The target is a lysozyme inhibitor LprI N-terminal domain-containing protein from Thalassomonas, possibly just one domain of it: MYDSDSIDQDDLPDCEAKLKQIRSKSLELCDSFNKFSDECSFLCDAFAAVAREPDCITPETSEGIWYVNYRLKMQIRDYRDQIDEIHQGLQKLKLEQ

The starting design is an 88-residue minibinder: MDSRELNETALEIARILMRLARGASPREVKRELRRIARRLRRELPRMIAEGASPDNIRRARALISIYDFLANSTPERLRRIVREAARQ

This is the structural model for those sequences.
């Protein structure tokens, strides 16, 4: 009834393929996060500079800045979720060895 | 226009302004900002007609406002904003 023989030598290439896939995703994630981090840092400082000149800011412009900042936060959360997926994938491979 | 396109447009502001820090002219940068604002204005009635959520309509309006603000800023203000951002 138990599948004690479910793991054999032919499963090693399958595990290596899964690990290679996770490694590739990790590299792509690092590259995209580096670009996003630069853009996010730039925008934070740009909006701070805009705030120093309040005479030119209408409520509508304020809402626009708020929305862009909201999207920056959601993008950060998305990167966090992708990092968690990579971690969980590595944990599953470790447990399946 | 859906939420994914709105998000991409919101994040594009950084790329456009960073061009100014890298030597693009304020005129080129303002032209690009105006082009995006005009695109958003064309999309807004379509979004409304297609029954887009009130949140997405509000977000599209907010994006138009920030793009217009930047596009209508003087070259001196744009350079000042970008200089402060590039300095950290």
């Amino acid at each position: 009834m138990y599948d004690s023989d479910s793991i054999d030598q032919d499963d090693l290439p399958d595990c290596e393929a899964k690990l290679k896939q996770i490694r590739s995703k990790s590299l792509e994630l690092c590259d995209s996060f580096n670009k996003f981090s630069d853009e996010c840092s730039f925008l934070c400082d740009a909006f701070a500079a805009v705030a120093r000149e309040p005479d030119c800011i209408t409520p509508e412009t304020s809402e626009g800045i708020w929305y862009v900042n909201y999207r920056l936060k959601m993008q950060i959360r998305d990167y966090r979720d992708q990092i968690d997926e990579i971690h969980q994938g590595l944990q599953k491979l470790k447990l399946e060895q | 226009m859906d939420s994914r396109e709105l998000n991409e447009t919101a994040l594009e502001i950084a790329r456009i302004l960073m061009r100014l820090a890298r030597g693009a002219s304020p005129r080129e940068v303002k032209r690009e900002l105006r082009r995006i604002a005009r695109r958003l204005r064309r999309e807004l009635p379509r979004m409304i007609a297609e029954g887009a959520s009130p949140d997405n309509i509000r977000r599209a309006r907010a994006l138009i406002s920030i793009y217009d603000f930047l596009a209508n800023s003087t070259p001196e203000r744009l350079r000042r904003i970008v200089r402060e951002a590039a300095r950290q």

The site is mostly helical, with nonpolar target residues such as F42, L43, A46, V50 and V68 lying among the charged E39, R52, E53, E63 and R71. The binder meets it with helices 1, 3 and 4. All structures and outcomes here are computed predictions, with no experimental measurement behind them. Each round edits the parent, the best design so far, and residues belong to the binder unless marked as the target's.

## Round 1: M18L/R77M

M18 lies against target E39 and F42, while R77 forms a salt bridge with target E53 and touches target C56. When M18L/R77M is applied, contact with the target should weaken greatly. No reliable complex emerges, so neither edit can be singled out, and both are dropped.

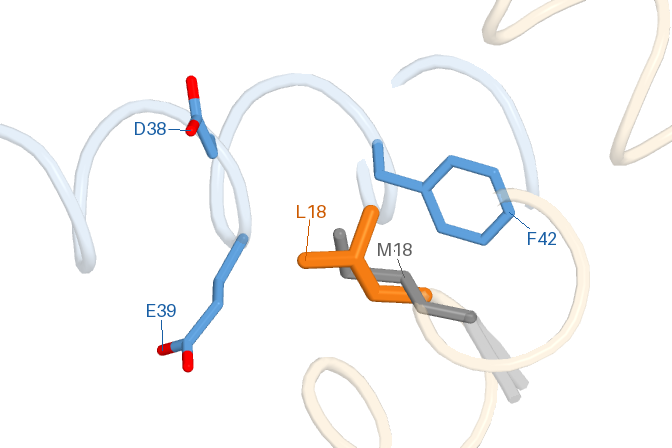
M18L beside target D38, E39 and F42, with the old side chain gray, the new one orange and target residues blue. The close-ups each come from a single predicted structure, whose polar contacts are dashed; the text follows the consensus of the predictions, so the two can differ.

## Round 2: A14W/I81V

A14 sits against target E39 and L43, and I81 against target A46 and V50. The predicted outcome is a large loss of affinity, and the parent stays. The binding geometry is uncertain, but tryptophan may crowd a space suited to alanine, while valine offers less nonpolar surface than isoleucine.

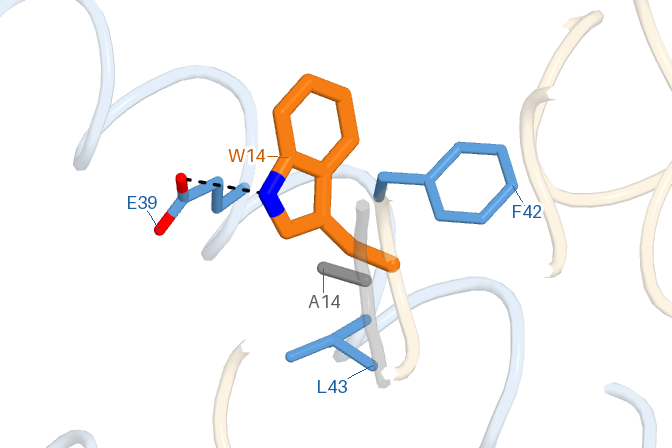
A14W beside target E39, F42 and L43.

## Round 3: R80Y/A86L

On helix 4, R80 pairs with target E53, and A86 grazes target F42. The edits have essentially no predicted effect and are not kept. Y80 rests on target A49 and L86 on target F42, so added packing may offset the lost salt bridge.

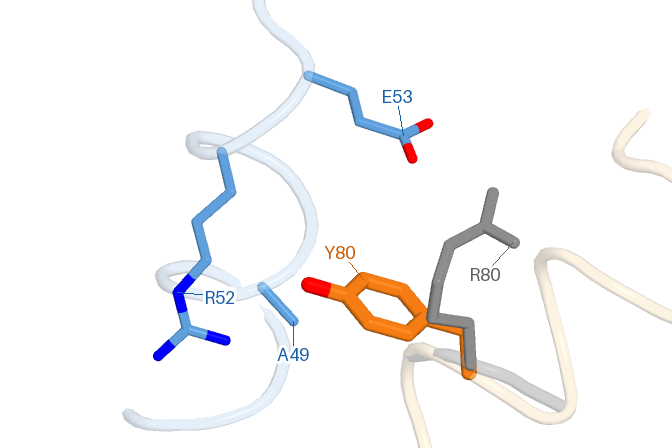
R80Y with target A49, R52 and E53.

## Round 4: R15L/R59Q

R15 only brushes target E39, while R59 lies against target Y67. In the prediction, the pair neither helps nor hurts binding, and the parent is retained. L15 packs against target E39, Q59 still meets target Y67, and S65 loses a hydrogen bond to the backbone of target T61. These small changes may cancel.

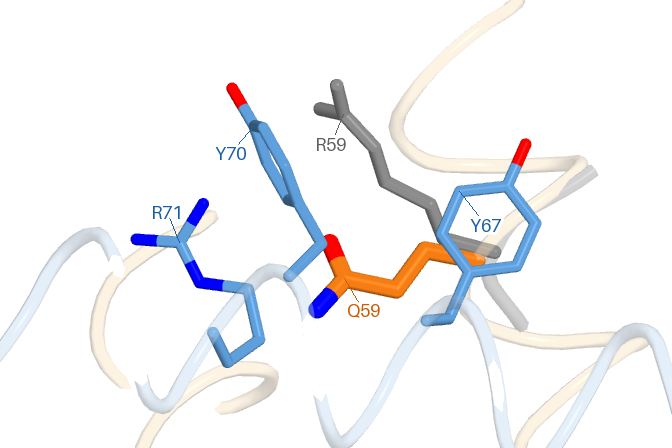
R59Q with target Y67, Y70 and R71.

## Round 5: L17E/I66Y

L17 contacts target F42, and I66 fits against target G64 and I65. With L17E/I66Y, binding should weaken sharply, so the pair is discarded. The binder cannot be placed with confidence. A charge beside an aromatic ring and a bulky tyrosine between close helices are both plausible costs.

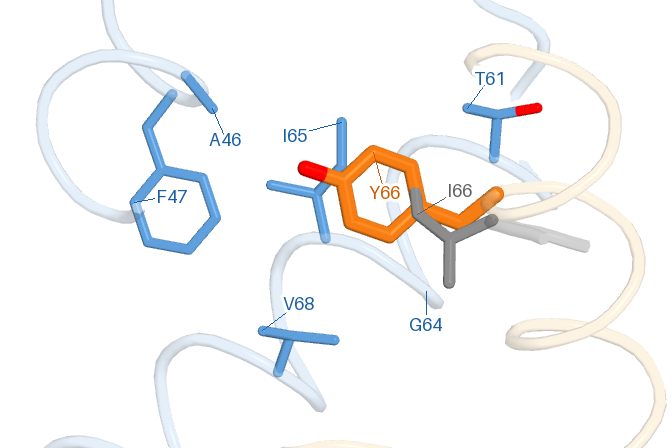
I66Y among target A46, F47, T61, G64, I65 and V68.

## Round 6: I16L/R77A

I16 has no consistent target contact, whereas R77 reaches target E53 and C56. A large loss of affinity is predicted, and the parent stands. With no dependable complex, the cause is unclear: the edits remove a charge, but may also alter packing within the binder.

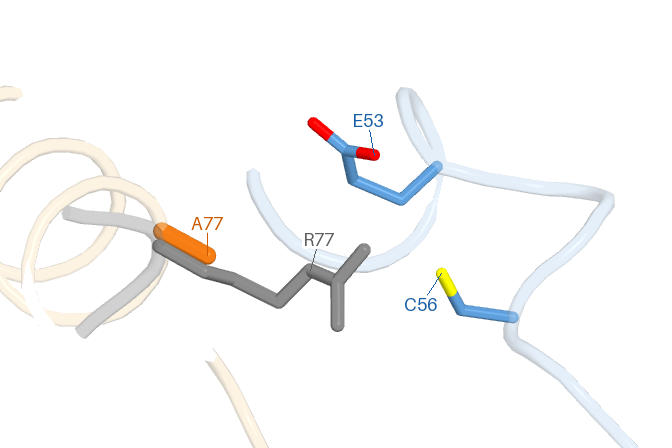
R77A beside target E53 and C56.

## Round 7: N7Y/R77G

N7 hydrogen-bonds to target R71, and R77 bridges to target E53. The pair is computed to be unfavorable and is set aside. Its contacts are unresolved, although tyrosine may not reproduce the short polar link, and glycine tends to loosen a helix.

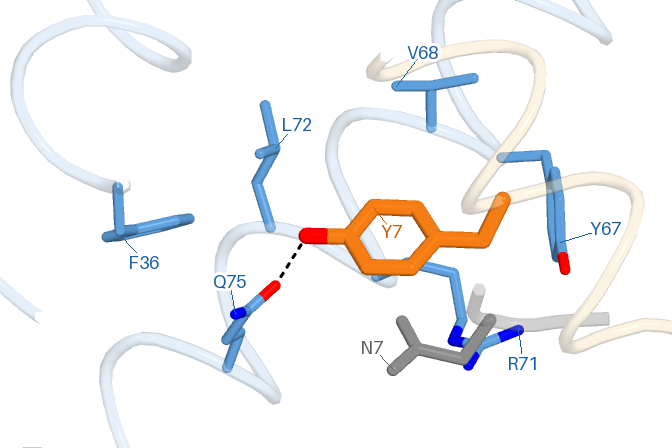
N7Y among target F36, Y67, V68, R71, L72 and Q75.

## Round 8: A14I/R77M

These edits enlarge A14, next to target E39 and L43, and remove the charge that R77 presents to target E53. Modelled binding suffers, leaving the parent in place. No clear arrangement is found, but crowding at position 14 would fit both this isoleucine and the earlier tryptophan.

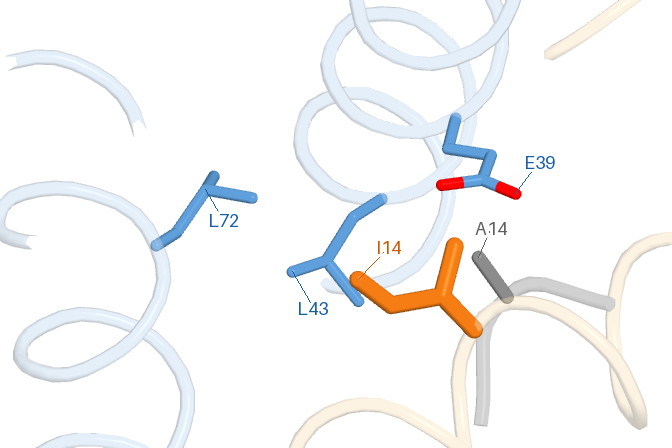
A14I with target E39, L43 and L72.

## Round 9: L11Y/R58K

L11 touches target R71, L72 and Q75, and R58 forms a salt bridge with target E63. When L11Y/R58K is applied, contact should weaken, so neither edit is kept. Y11 retains its neighbors and adds hydrogen bonds to target Q75 and the backbone of target R71, but K58 scarcely reaches target E63. The lost bridge may outweigh the new bonds.

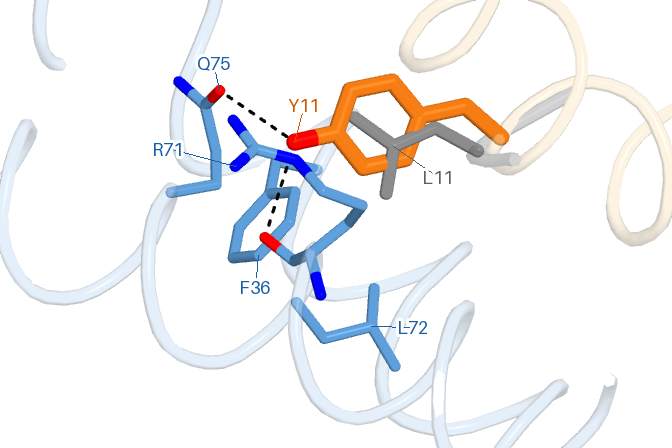
L11Y with target F36, R71, L72 and Q75.

## Round 10: F69Y/R77A

F69 on helix 3 rests on target V50, C56 and T61, and R77 on helix 4 meets target E53 and C56. The predicted outcome is a large gain of affinity, and this design becomes the parent.

Y69 contacts target V50, I57 and T61. A77 hardly reaches target E53, while I81 gains packing against target A49 and E53. Tyrosine preserves the ring and adds a polar tip, which may suit this edge of the site, and alanine may let helix 4 settle closer. R77A also appears in the predicted loss of round 6, so it is no general improvement, but the R77 salt bridge is evidently dispensable here.

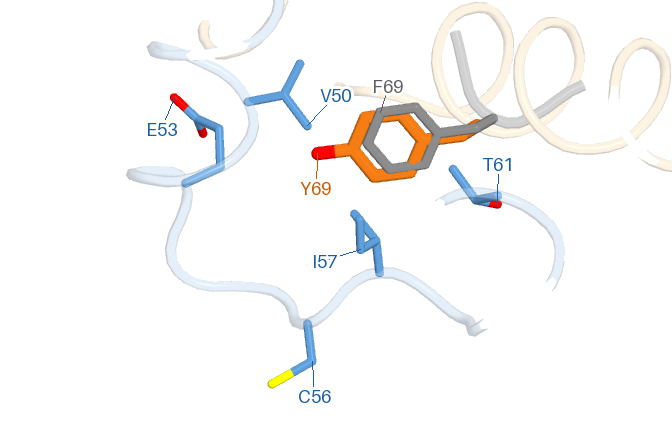
F69Y among target V50, E53, C56, I57 and T61.

## Round 11: L11F/A14N

In the new parent, L11 meets target R71 and L72, and A14 meets target E39 and L43. The edits are predicted to be strongly unfavorable and are dropped. F11 keeps only target L72 and N14 only target L43, while A10 loses target R71 and M18 loses target E39. The larger side chains may push helix 1 out of position.

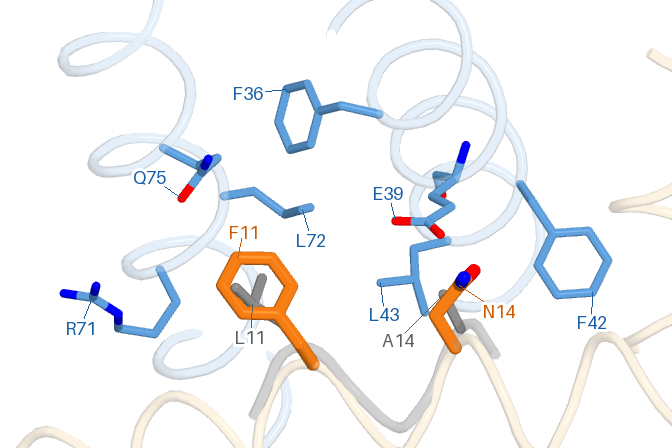
L11F/A14N with target F36, E39, F42, L43, R71, L72 and Q75.

## Round 12: A77M/I81V

A77 skims target E53, while I81 spans target A46, A49, V50 and E53. The pair badly hurts computed binding, and the parent stays. M77 reaches target V50, V81 lies on target F42 and A46, and neighboring contacts rearrange, with V82 losing target F42. Helix 4 appears to shift into a poorer fit.

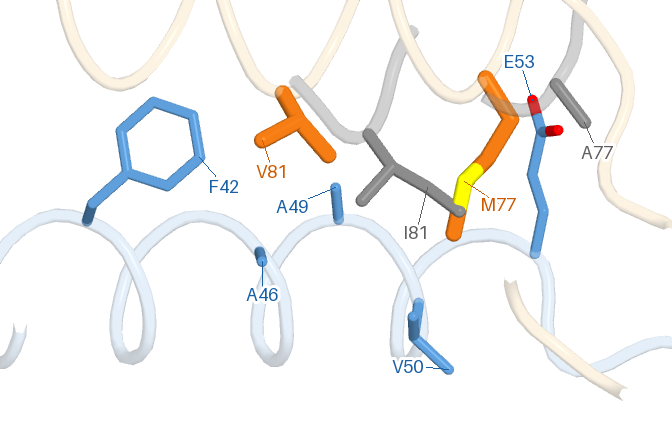
A77M/I81V with target F42, A46, A49, V50 and E53.

## Round 13: M18I/A62Y

M18 lies on target E39 and F42, and A62 on target E63. With these edits, binding should weaken greatly, so they are discarded. Yet I18 keeps both partners, Y62 adds target G64, and A21 gains target F42. The contacts do not explain the result.

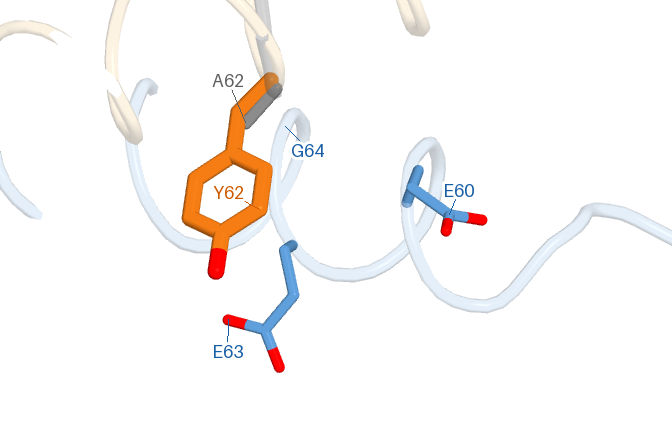
A62Y beside target E60, E63 and G64.

## Round 14: S65T/Q88H

S65 touches target E60 and hydrogen-bonds to the backbone and side chain of target T61. The terminal Q88 grazes target S41 and D45. The prediction is a large loss of affinity, and the parent is retained. No trustworthy complex is available, though threonine's extra methyl group may fit poorly where helix 3 approaches the target.

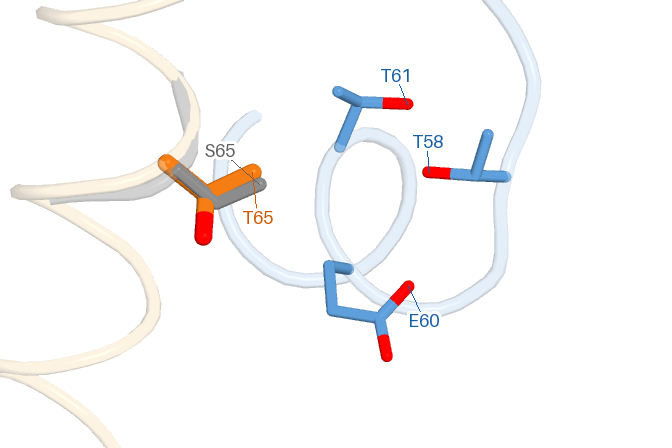
S65T beside target T58, E60 and T61.

## Round 15: N7W/A86I

N7 hydrogen-bonds to target Y67 and R71, and A86 lightly touches target F42. The pair is modelled as highly unfavorable and is not kept. The binder's placement is uncertain. As in round 7, a large ring may be a poor substitute for a small polar group, but neither round isolates that change.

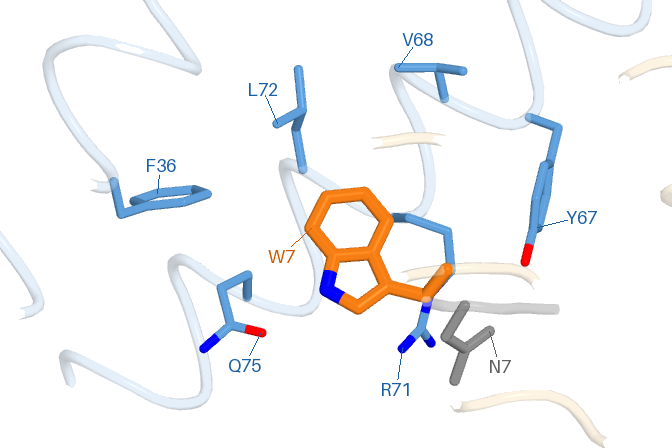
N7W among target F36, Y67, V68, R71, L72 and Q75.

## Round 16: M18R/A86G

M18 contacts target E39 and F42, with A86 at the fringe of the same ring. The edits hurt predicted binding, and the parent stands. R18 keeps target F42 but forms no salt bridge with target E39, and G86 remains peripheral. Lost packing or a more flexible helix end could be responsible.

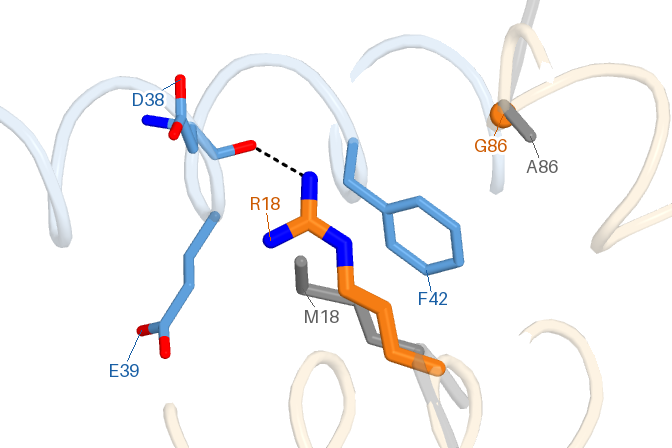
M18R/A86G with target D38, E39 and F42.

## Round 17: M18L/A85G

M18 covers target E39 and F42, and A85 nestles among target F42, D45 and A46. When both are replaced, contact should weaken severely, so the edits are dropped. L18 retains only target F42, G85 scarcely reaches its neighbors, and I81 loses target A49 and E53. Alanine's methyl group may help seat helix 4, though M18L could share the cost.

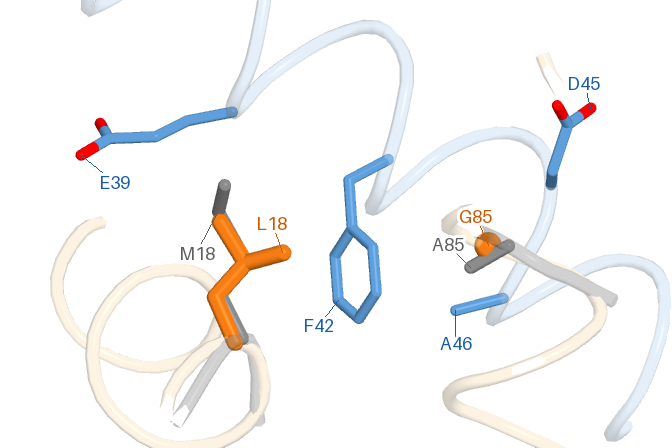
M18L/A85G with target E39, F42, D45 and A46.

## Round 18: M18A/R61N

These edits shorten M18, which meets target E39 and F42, and R61, which brushes target E60. A large loss of affinity is expected, and the parent stays. No convincing complex forms, but alanine probably cannot cover the surface that methionine reaches.

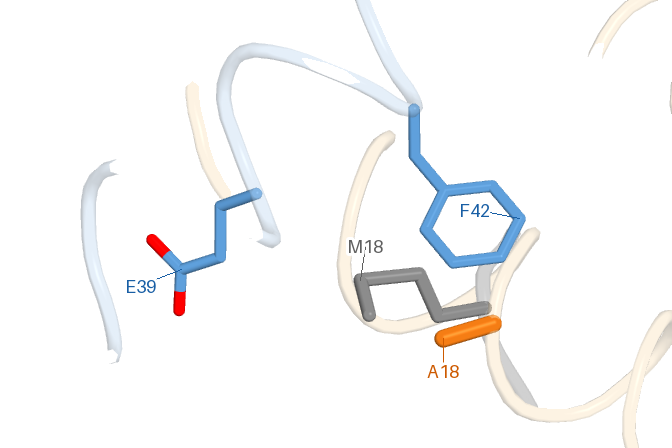
M18A beside target E39 and F42.

## Round 19: R59M/S65G

On helix 3, R59 leans on target Y67, while S65 touches target E60 and hydrogen-bonds to target T61. The pair is predicted to be strongly favorable and is carried forward.

M59 spreads across target Y67, V68 and R71, while G65 just grazes target T61. Helix 1 adjusts too: S3 gains a hydrogen bond to target R71, N7 meets target Q75 and L11 meets target F36, although N7 and A10 release target Y67. Methionine plausibly supplies packing without placing a positive charge near target R71. Neutral glutamine brings no predicted gain in round 4, so removing the charge may not suffice. Glycine may also ease a tight approach, and the two contributions cannot be separated.

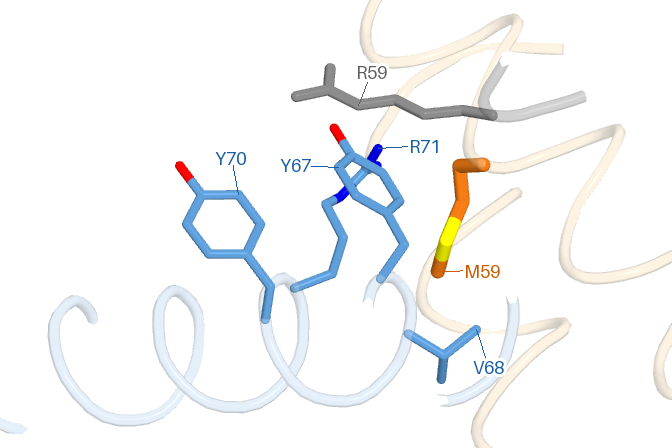
R59M with target Y67, V68, Y70 and R71.

## What the target asks of a binder

The best design overall carries R59M/S65G/F69Y/R77A. Its interface is confidently modelled, and its predicted binding is far better than that of the start.

Final sequence: MDSRELNETALEIARILMRLARGASPREVKRELRRIARRLRRELPRMIAEGASPDNIRMARALIGIYDYLANSTPEALRRIVREAARQ

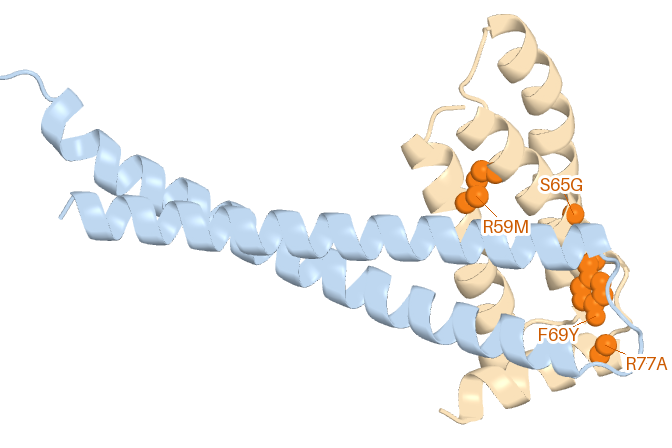
The final complex, with the target pale blue, the binder pale orange and side chains that differ from the start as orange spheres.

The predictions favor closely fitted nonpolar side chains on all three contacting helices. On helix 1, small A14 and the longer L17 and M18 gather around target F42. On helix 3, flexible M59 covers target Y67 and V68, I66 meets target F47, I65 and V68, and aromatic Y69 lies against target V50, I57 and T61. On helix 4, I81 and A85 cover the target helix from F42 to V50. Polar groups complete the interface: S3, N7 and N56 hydrogen-bond to target R71, while R15, R80 and E84 pair with target E39, E53 and R52, respectively. Small residues are favored at positions 65 and 77, at least alongside M59 and Y69.

The predictions disfavor designs that enlarge A14 or A62, put rings at position 7 or 11, replace M18, trim I81 or A85, or combine a charge at 17 with bulk at 66. Because every edit comes paired with another, these preferences are firmer for the combinations than for any single position.